# A nanobody against a charged helical face of an HPt domain

The binder covers a largely helical surface of an HPt domain-containing protein from Maridesulfovibrio. Arginines and lysines dominate one part of this surface, while aspartates and glutamates gather in the other.

Target sequence: MLGESTYIVKIDPDLIDLAPVLMESLNQELDKMMLHIDDANFEKIEELAHSSRGAALTFGFDAYARKLRQLKKTSLDKDVLETIIIFKELRLLLDNVEFI

Starting nanobody: DVQLVESGGGLVQPGGSLRLSCAASGRRFKLMDMGWFRQAPGKEREFVVAIDDDGITKDAVSLEGRFTISRDNAKNTVYLQINSLRPEDTAVYYCASYLPDTDEISVDESSYNYWGQGTLVTVSS

A model of the two together, with the target as the first chain:
């Protein structure tokens, strides 16, 4: 609760008009990854994490991208508990974004 | 939470080598960046070397590559190999860690959330 913090993203001015589309895409891909835990499809989770990471890095979402790198690692290890924790951490980042 | 315990310090002669170990606890060790800092008598604590979760390292340029970090995630352990020891390497060596939020390894001690108690390395003159 009190551990929440703003996720400051320094975005290239040339890309700011695309930020709403990126945010929608990242949220939708996170939703998809979270659904795949129900059927233990870690291969698909890793695939989506890889794709999302590329987009995140392009737009300067460095912390989100780093967390996706962590997600790929826990997915390859088939670590259900840690993967779920990282999903929550990813959602928290997206819910608290402020562009500068 | 992570707990870190250093070991392997002691008295060594100039030109010698020493290997320090850092035993880590906690389920998130494999996700963390790990580093070594040192504090010589009367000086501020300084960055020595660090390693990320994928094995990429960063070291202090002033130490000329004499300090090598490695990690063994299966044993939850980080190592510091110190070669060509000099009297000015005499210091308390600290293992430290943090959960990273970028792909870049931090050299700033304020980024490191977890610290060991330190182990003393003395290089005799």
């Amino acid at each position: 609760m009190l551990g929440e913090s703003t996720y400051i993203v320094k975005i290239d001015p040339d890309l700011i008009d695309l930020a709403p589309v990126l945010m929608e895409s990242l949220n939708q891909e996170l939703d998809k990854m979270m659904l795949h835990i129900d059927d233990a499809n870690f291969e698909k989770i890793e695939e989506l994490a890889h794709s999302s990471r590329g987009a995140a890095l392009t737009f300067g979402f460095d912390a989100y991208a780093r967390k996706l790198r962590q997600l790929k690692k826990t997915s390859l290890d088939k670590d259900v508990l840690e993967t779920i924790i990282i999903f929550k951490e990813l959602r928290l980042l997206l819910d608290n974004v402020e562009f500068i | 939470d992570v707990q870190l315990v250093e070991s392997g310090g002691g008295l060594v002669q100039p030109g010698g080598s020493l290997r320090l170990s850092c035993a880590a606890s906690g389920r998130r060790f494999k996700l963390m960046d790990m580093g070594w800092f040192r504090q010589a008598p009367g000086k501020e604590r300084e960055f020595v070397v660090a390693i990320d979760d994928d094995g990429i390292t960063k070291d202090a340029v002033s130490l000329e590559g004499r300090f090598t970090i490695s990690r063994d995630n299966a044993k939850n352990t980080v190592y510091l190999q110190i070669n060509s020891l000099r009297p000015e390497d005499t210091a308390v060596y600290y293992c430290a860690s943090y959960l990273p939020d970028t792909d870049e390894i931090s050299v700033d001690e304020s980024s490191y959330n977890y610290w060991g108690q330190g182990t003393l390395v003395t290089v005799s003159s």

Numbering is sequential along each chain, rather than by an antibody scheme. All structures and binding outcomes here are computed, with no measured affinity behind them.

At the start, the binder's CDR1 residues R27, R28 and K30 face the target's acidic D77, D79, E82 and E89, while its L31 rests against Q70 and E82. The binder's D33 (CDR1), D52, D53 and D54 (CDR2) and D103 (CDR3) face the target's basic R53, R66, R69 and K73. Each trial changes the template, meaning the best design so far, and is compared with it.

## CDR2 and CDR3 at the basic patch

Trial 1, D54->E/T102->D, outperforms the starting design in silico and becomes the template. In CDR2, D54 forms salt bridges with the target's R69 and K73; the longer glutamate gives up K73 but lies against R69 as well as pairing with it. Position 102 in CDR3 keeps its backbone hydrogen bond to the target's R66, and the binder's K30 gains contact with K73. The closer fit to R69 may help, although neither change is tested alone.

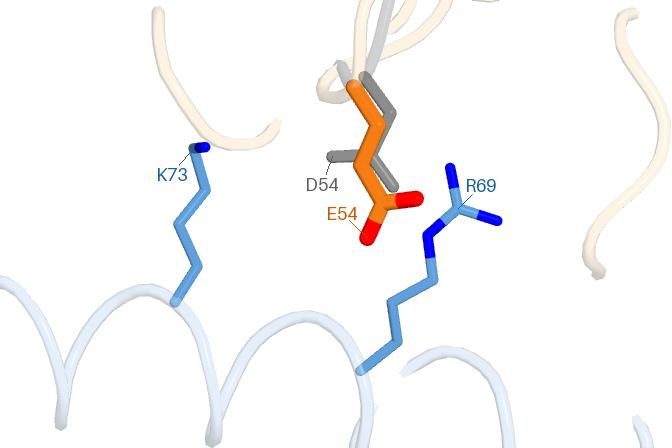
D54->E beside target R69 and K73, with the old side chain gray, the new one orange and target residues blue. In every panel, a dashed line is a polar contact in that particular model; the text counts only contacts that most of the models share.

Trial 2, I56->S/D102->S, has higher predicted affinity, and both serines are carried forward. CDR2 position 56 has no stable target contact before or after, and S102 bonds to the target's R66 through its backbone just as aspartate does. The binder's L31 gains a backbone hydrogen bond to the target's Q70, so the benefit may be indirect.

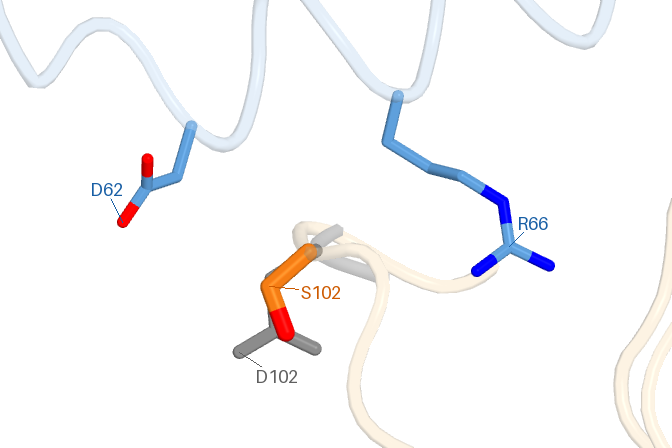
D102->S with target D62 and R66.

## CDR1 and the neighbouring loops

With K30->R/D52->N in trial 3, predicted affinity is far lower. Arginine keeps the CDR1 salt bridges to the target's D77 and D79, though it no longer rests on K73. Neutral N52 loses the salt bridge to the target's R69 and scarcely reaches it, making that missing charge the likelier cause.

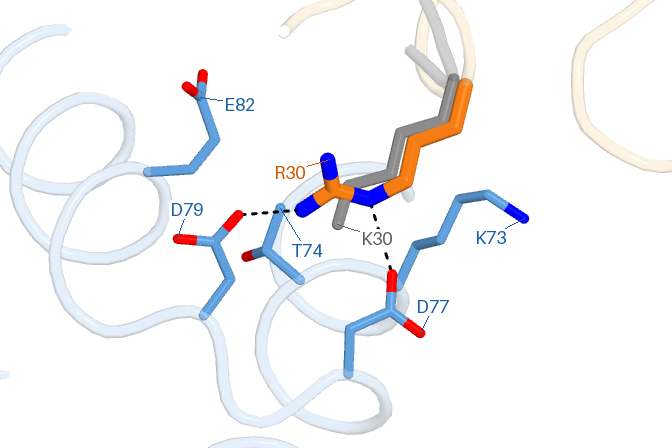
K30->R with target K73, T74, D77, D79 and E82.

Trial 4, S102->P/D103->Y, is much less likely to bind, by the model, which finds no reliable placement for it. In the template, S102 hydrogen-bonds to the target's R66, and D103 bridges R53 and R69. Tyrosine cannot replace those charge pairs, and proline may distort CDR3.

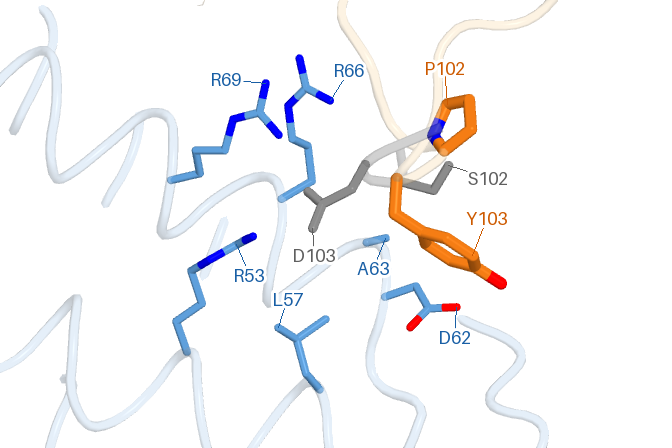
S102->P/D103->Y laid onto the template's pose, near target R53, R66 and R69.

The predicted effect of E54->T/E104->D in trial 5 is negative. Short, neutral threonine only grazes the target's R69, losing both the packing and the salt bridge of glutamate. CDR3 position 104 has no lasting contact with either side chain, which points toward position 54 as the source of the loss.

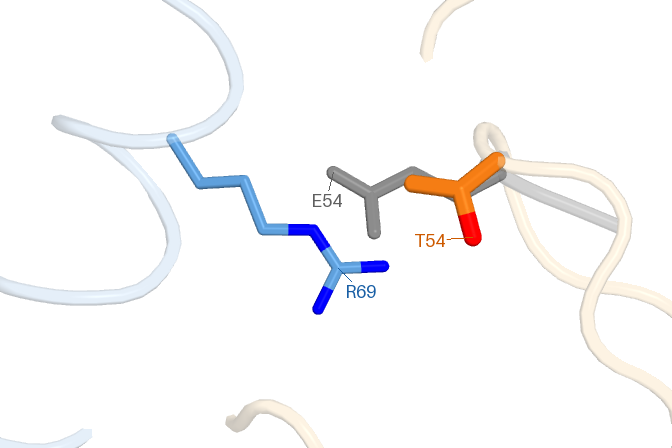
E54->T beside target R69.

Trial 6 combines K30->R/E54->T and underperforms severely in silico. Its pose is too uncertain for new contacts to be read. Arginine retains the charge that K30 presents to the target's D77 and D79, whereas threonine again removes an acid from R69. Why this pair fares worse than the previous one is unclear.

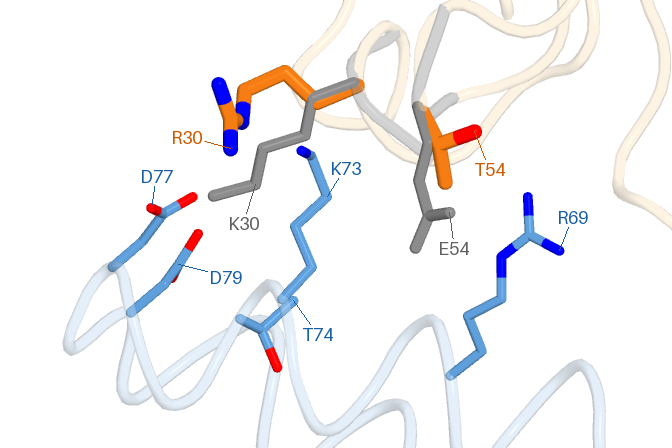
K30->R/E54->T laid onto the template's pose, near target R69, K73, D77 and D79.

For D52->N/E54->T, trial 7, predicted affinity falls sharply. Both CDR2 positions exchange a salt bridge to the target's R69 for a glancing contact. Elsewhere, the binder's L31 loses its hydrogen bond to Q70 and its packing on T74, and its D101 loses a backbone-to-backbone bond with the target's A63. The acids around R69 may therefore help seat the other loops.

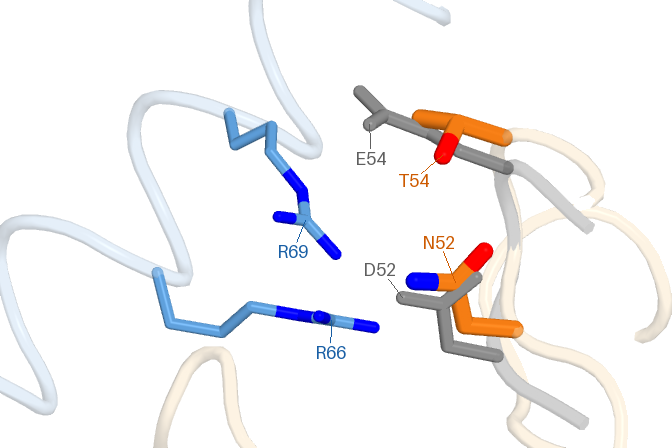
D52->N/E54->T with target R66 and R69.

Trial 8, K30->Y/S102->T, has a strongly negative predicted effect. Tyrosine lies against the target's K73 and T74 and hydrogen-bonds to D79, but forfeits lysine's salt bridges to D77 and D79. T102 keeps the backbone bond to R66. Although the binder's D103 gains a salt bridge to R66, its L31 and D101 lose their bonds to Q70 and A63. Packing appears to be a poor substitute for positive charge at position 30.

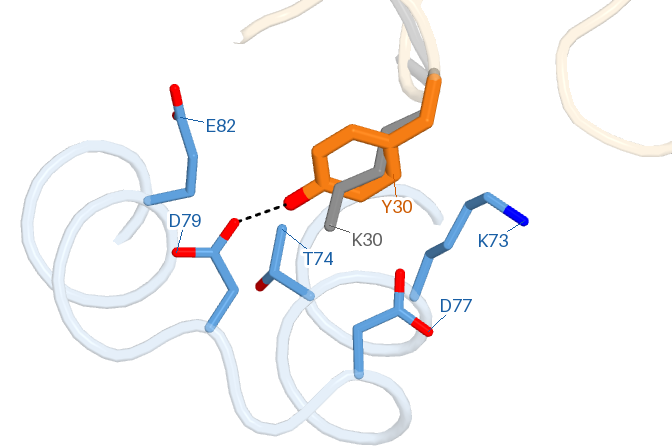
K30->Y with target K73, T74, D77, D79 and E82.

## The acidic residues of CDR3 and CDR2

D101->M/D103->Y in trial 9 makes binding far less likely, by the model, and leaves no dependable pose. The template's D101 meets the target's A63 backbone to backbone, which methionine could in principle also do. D103, however, needs its carboxylate to pair with R53 and R69. Its replacement, shared with trial 4, is the stronger suspect.

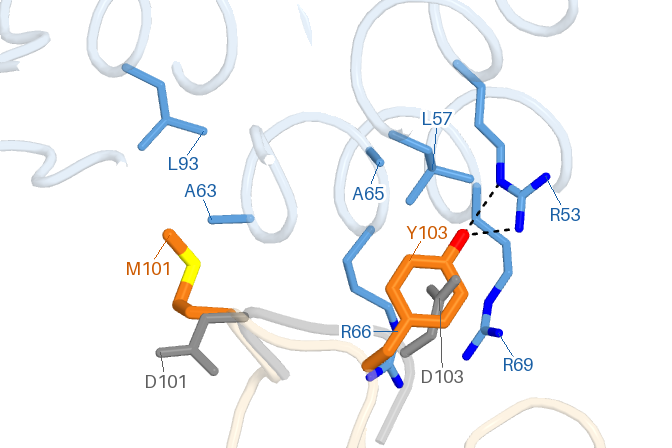
D101->M/D103->Y near target R53, A63, R66 and R69.

Trial 10, R28->K/D53->Y, gives much lower predicted affinity, with no trustworthy pose. Lysine preserves the charge that R28 offers the target's E82 and E89, though with less reach. Tyrosine puts a bulky neutral ring where the binder's D53 bridges the target's R66 and R69, chemically the more disruptive change.

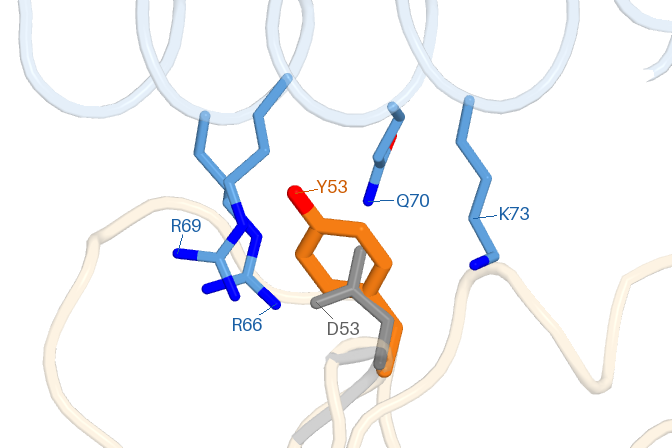
D53->Y laid onto the template's pose, with target R66, R69, Q70 and K73.

Trial 11, K30->R/E54->D, leaves predicted affinity about the same, and the template stays. R30 keeps the salt bridges to the target's D77 and D79 but leaves K73. D54 trades packing on R69 for salt bridges to both R69 and K73, and the binder's D53 gains contact with K73. Both charges survive, supporting the inference that neutralizing CDR2 accounts for much of the loss in trials 3 and 6.

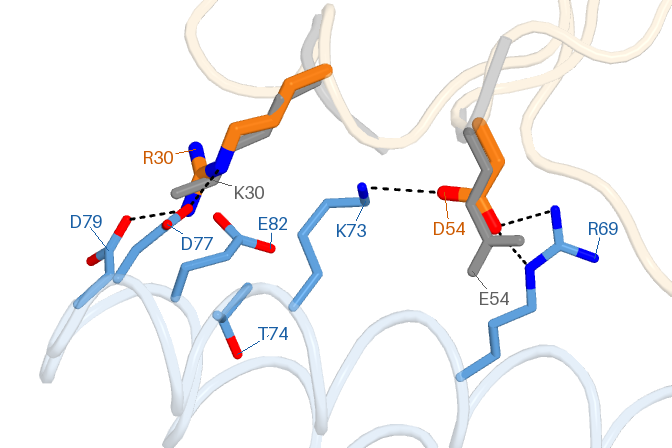
K30->R/E54->D with target R69, K73, D77 and D79.

L31->N/D53->G, trial 12, underperforms by a wide margin in silico and cannot be placed with confidence. Polar asparagine replaces a leucine that nestles against the target's Q70, T74 and E82, while glycine removes the side chain bridging R66 and R69. Either loss could be responsible.

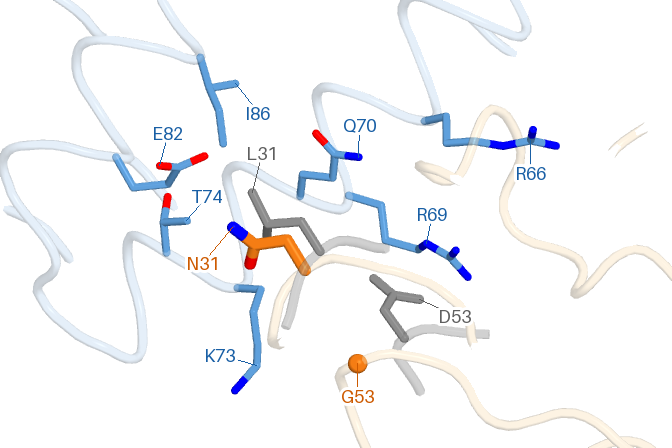
L31->N/D53->G near target R66, R69, Q70, T74 and E82.

In trial 13, D53->E/S102->E lowers predicted affinity. E53 still bridges the target's R66 and R69, and E102 retains the backbone bond to R66. The binder's D103 adds backbone bonds to both arginines, but its E54 stops packing on R69 and its D101 loses the bond to A63. The longer side chains may shift the loops, suggesting that fit matters even when salt bridges persist.

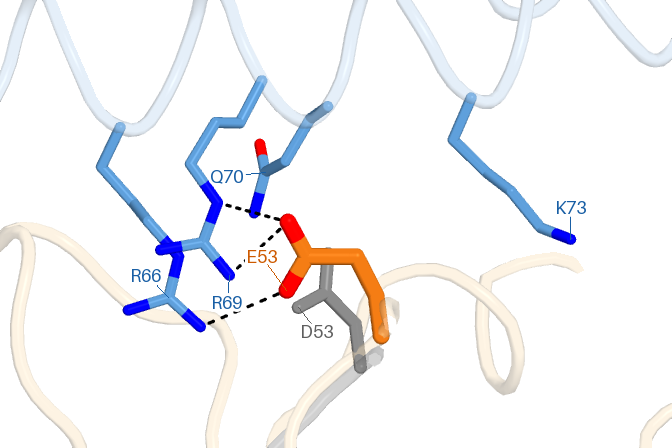
D53->E with target R66, R69, Q70 and K73.

## CDR1 at the acidic patch, with its partner loops

The predicted effect of R28->T/P100->V in trial 14 is strongly negative, and no reliable pose emerges. Threonine lacks the length and charge with which R28 pairs with the target's E82 and E89. Valine removes the CDR3 proline that rests on the target's R66 and may stiffen the loop. The two effects cannot be separated.

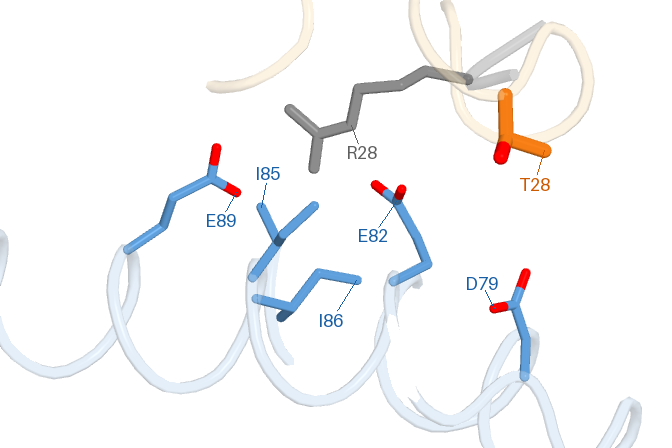
R28->T with target D79, E82, I85, I86 and E89.

Trial 15, K30->R/L99->N, is more likely to bind, by the model, and becomes the template. R30 maintains the salt bridges to the target's D77 and D79 and leaves K73, against which the binder's L31 and D53 now pack. In CDR3, L99 only brushes the target's Q70, and N99 makes no consistent contact. Since R30 also appears in poorer and unchanged variants, N99 or the combination may matter; the contacts do not settle which.

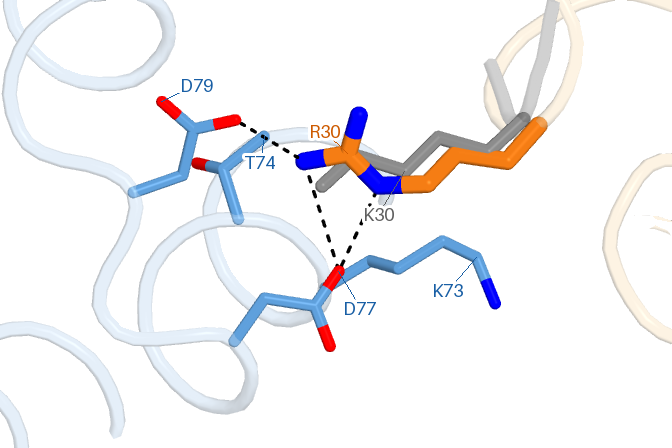
K30->R with target K73, T74, D77 and D79.

Trial 16, D33->K/S102->G, has far lower predicted affinity and no credible pose. The binder's D33 forms a salt bridge with the target's R66, so lysine would turn attraction into repulsion. Glycine could keep the backbone bond from position 102 to R66, but may loosen CDR3.

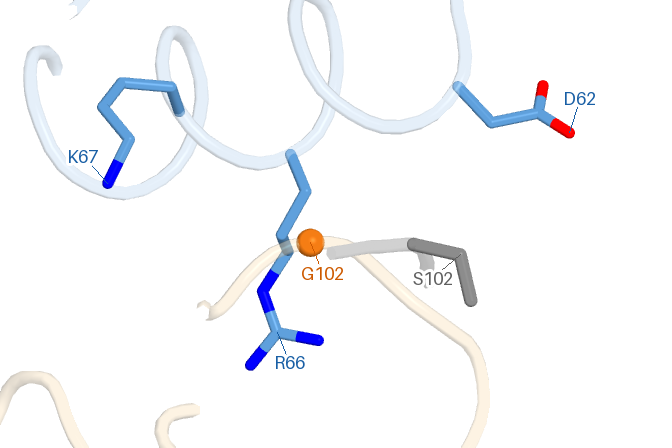
S102->G laid onto the template's pose, with target D62, R66 and K67.

With L31->D/E54->I, trial 17 greatly underperforms in silico, and its placement is uncertain. Aspartate would bring a negative charge beside the target's E82, where leucine packs comfortably. Isoleucine cannot form the salt bridge that E54 makes with the target's R69. Both are plausible liabilities.

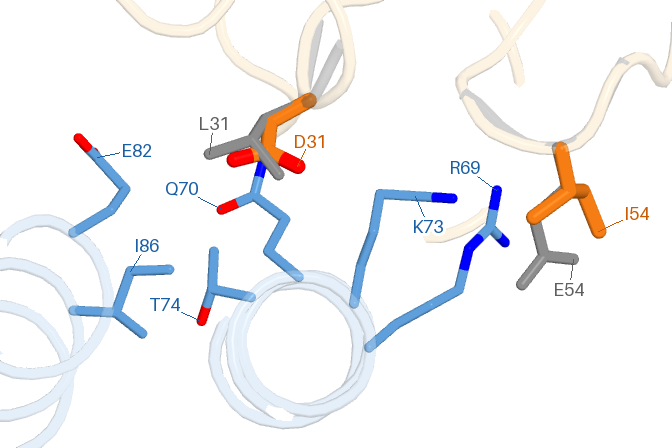
L31->D/E54->I laid onto the template's pose, near target R69, Q70, K73, T74 and E82.

R28->L/R30->I in trial 18 sharply reduces predicted affinity, again without a dependable pose. The two arginines pair with the target's E82 and E89, and with D77 and D79, respectively. Hydrocarbon side chains would leave much of this acidic patch without charged partners.

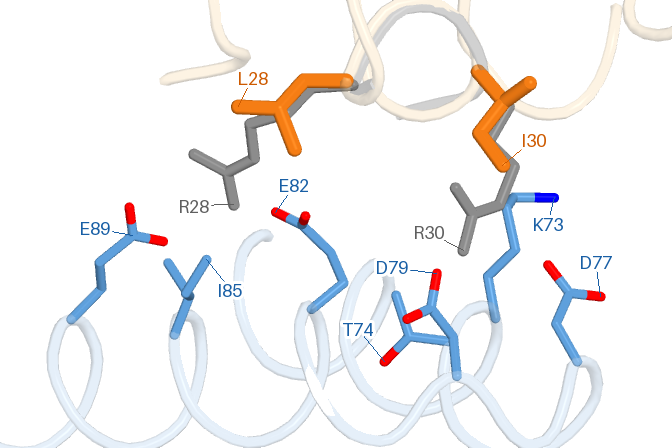
R28->L/R30->I laid onto the template's pose, near target D77, D79, E82 and E89.

Trial 19, L31->R/E54->Q, is far less likely to bind, by the model. R31 keeps contact with the target's Q70 but abandons K73 and T74, instead touching I86, bridging E82 and E89, and approaching the like-charged K67. The binder's R28 loses its hold on E82, so the new arginine seems to displace an existing partner. Q54 still packs on the target's R69 and hydrogen-bonds to its backbone, but the salt bridge is gone.

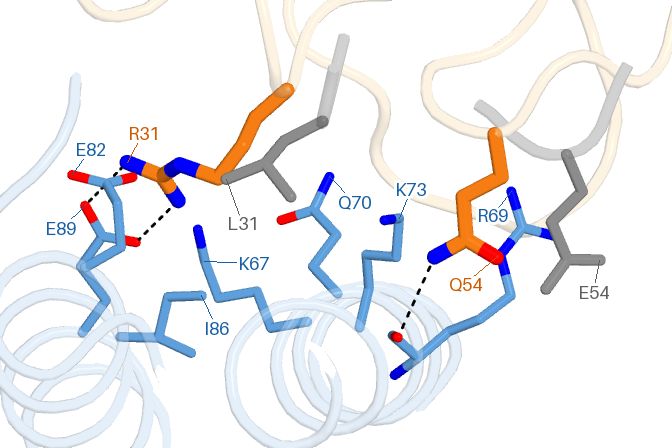
L31->R/E54->Q near target K67, R69, Q70, E82, I86 and E89.

## What the target wants from a binder

The best design comes from trial 15 and carries K30->R/D54->E/I56->S/L99->N/T102->S. It far outperforms the start in silico, and its interface is modelled with confidence.

Final sequence: DVQLVESGGGLVQPGGSLRLSCAASGRRFRLMDMGWFRQAPGKEREFVVAIDDEGSTKDAVSLEGRFTISRDNAKNTVYLQINSLRPEDTAVYYCASYNPDSDEISVDESSYNYWGQGTLVTVSS

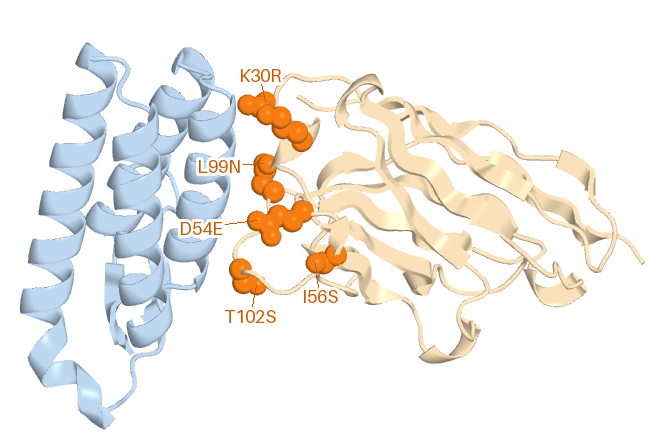
The final complex, with the target pale blue, the binder pale orange and side chains that differ from the start as orange spheres.

The predictions favor a binder whose charges mirror the target's two patches, although paired changes make each assignment an inference. Against the target's R53, R66 and R69, they favor aspartates at binder positions 33, 52, 53 and 103, and glutamate or aspartate at 54. Against its D77, D79, E82 and E89, they favor arginine at binder position 28 and arginine or lysine at 30. The binder's R27 also pairs with E82 but is never varied.

Between the patches, the model favors leucine at binder position 31, packed against the target's Q70, K73, T74 and E82. In CDR3, it favors keeping P100 against R66 and preserving the backbone bonds from D101 to A63 and from S102 to R66.

The changes to avoid, by these predictions, are those that neutralize or reverse a paired charge, or make position 31 polar or charged. Proline or glycine at 102 and a longer acid at 53 also warrant caution. New contacts alone are a poor guide, since several variants gain them while their predicted affinity falls.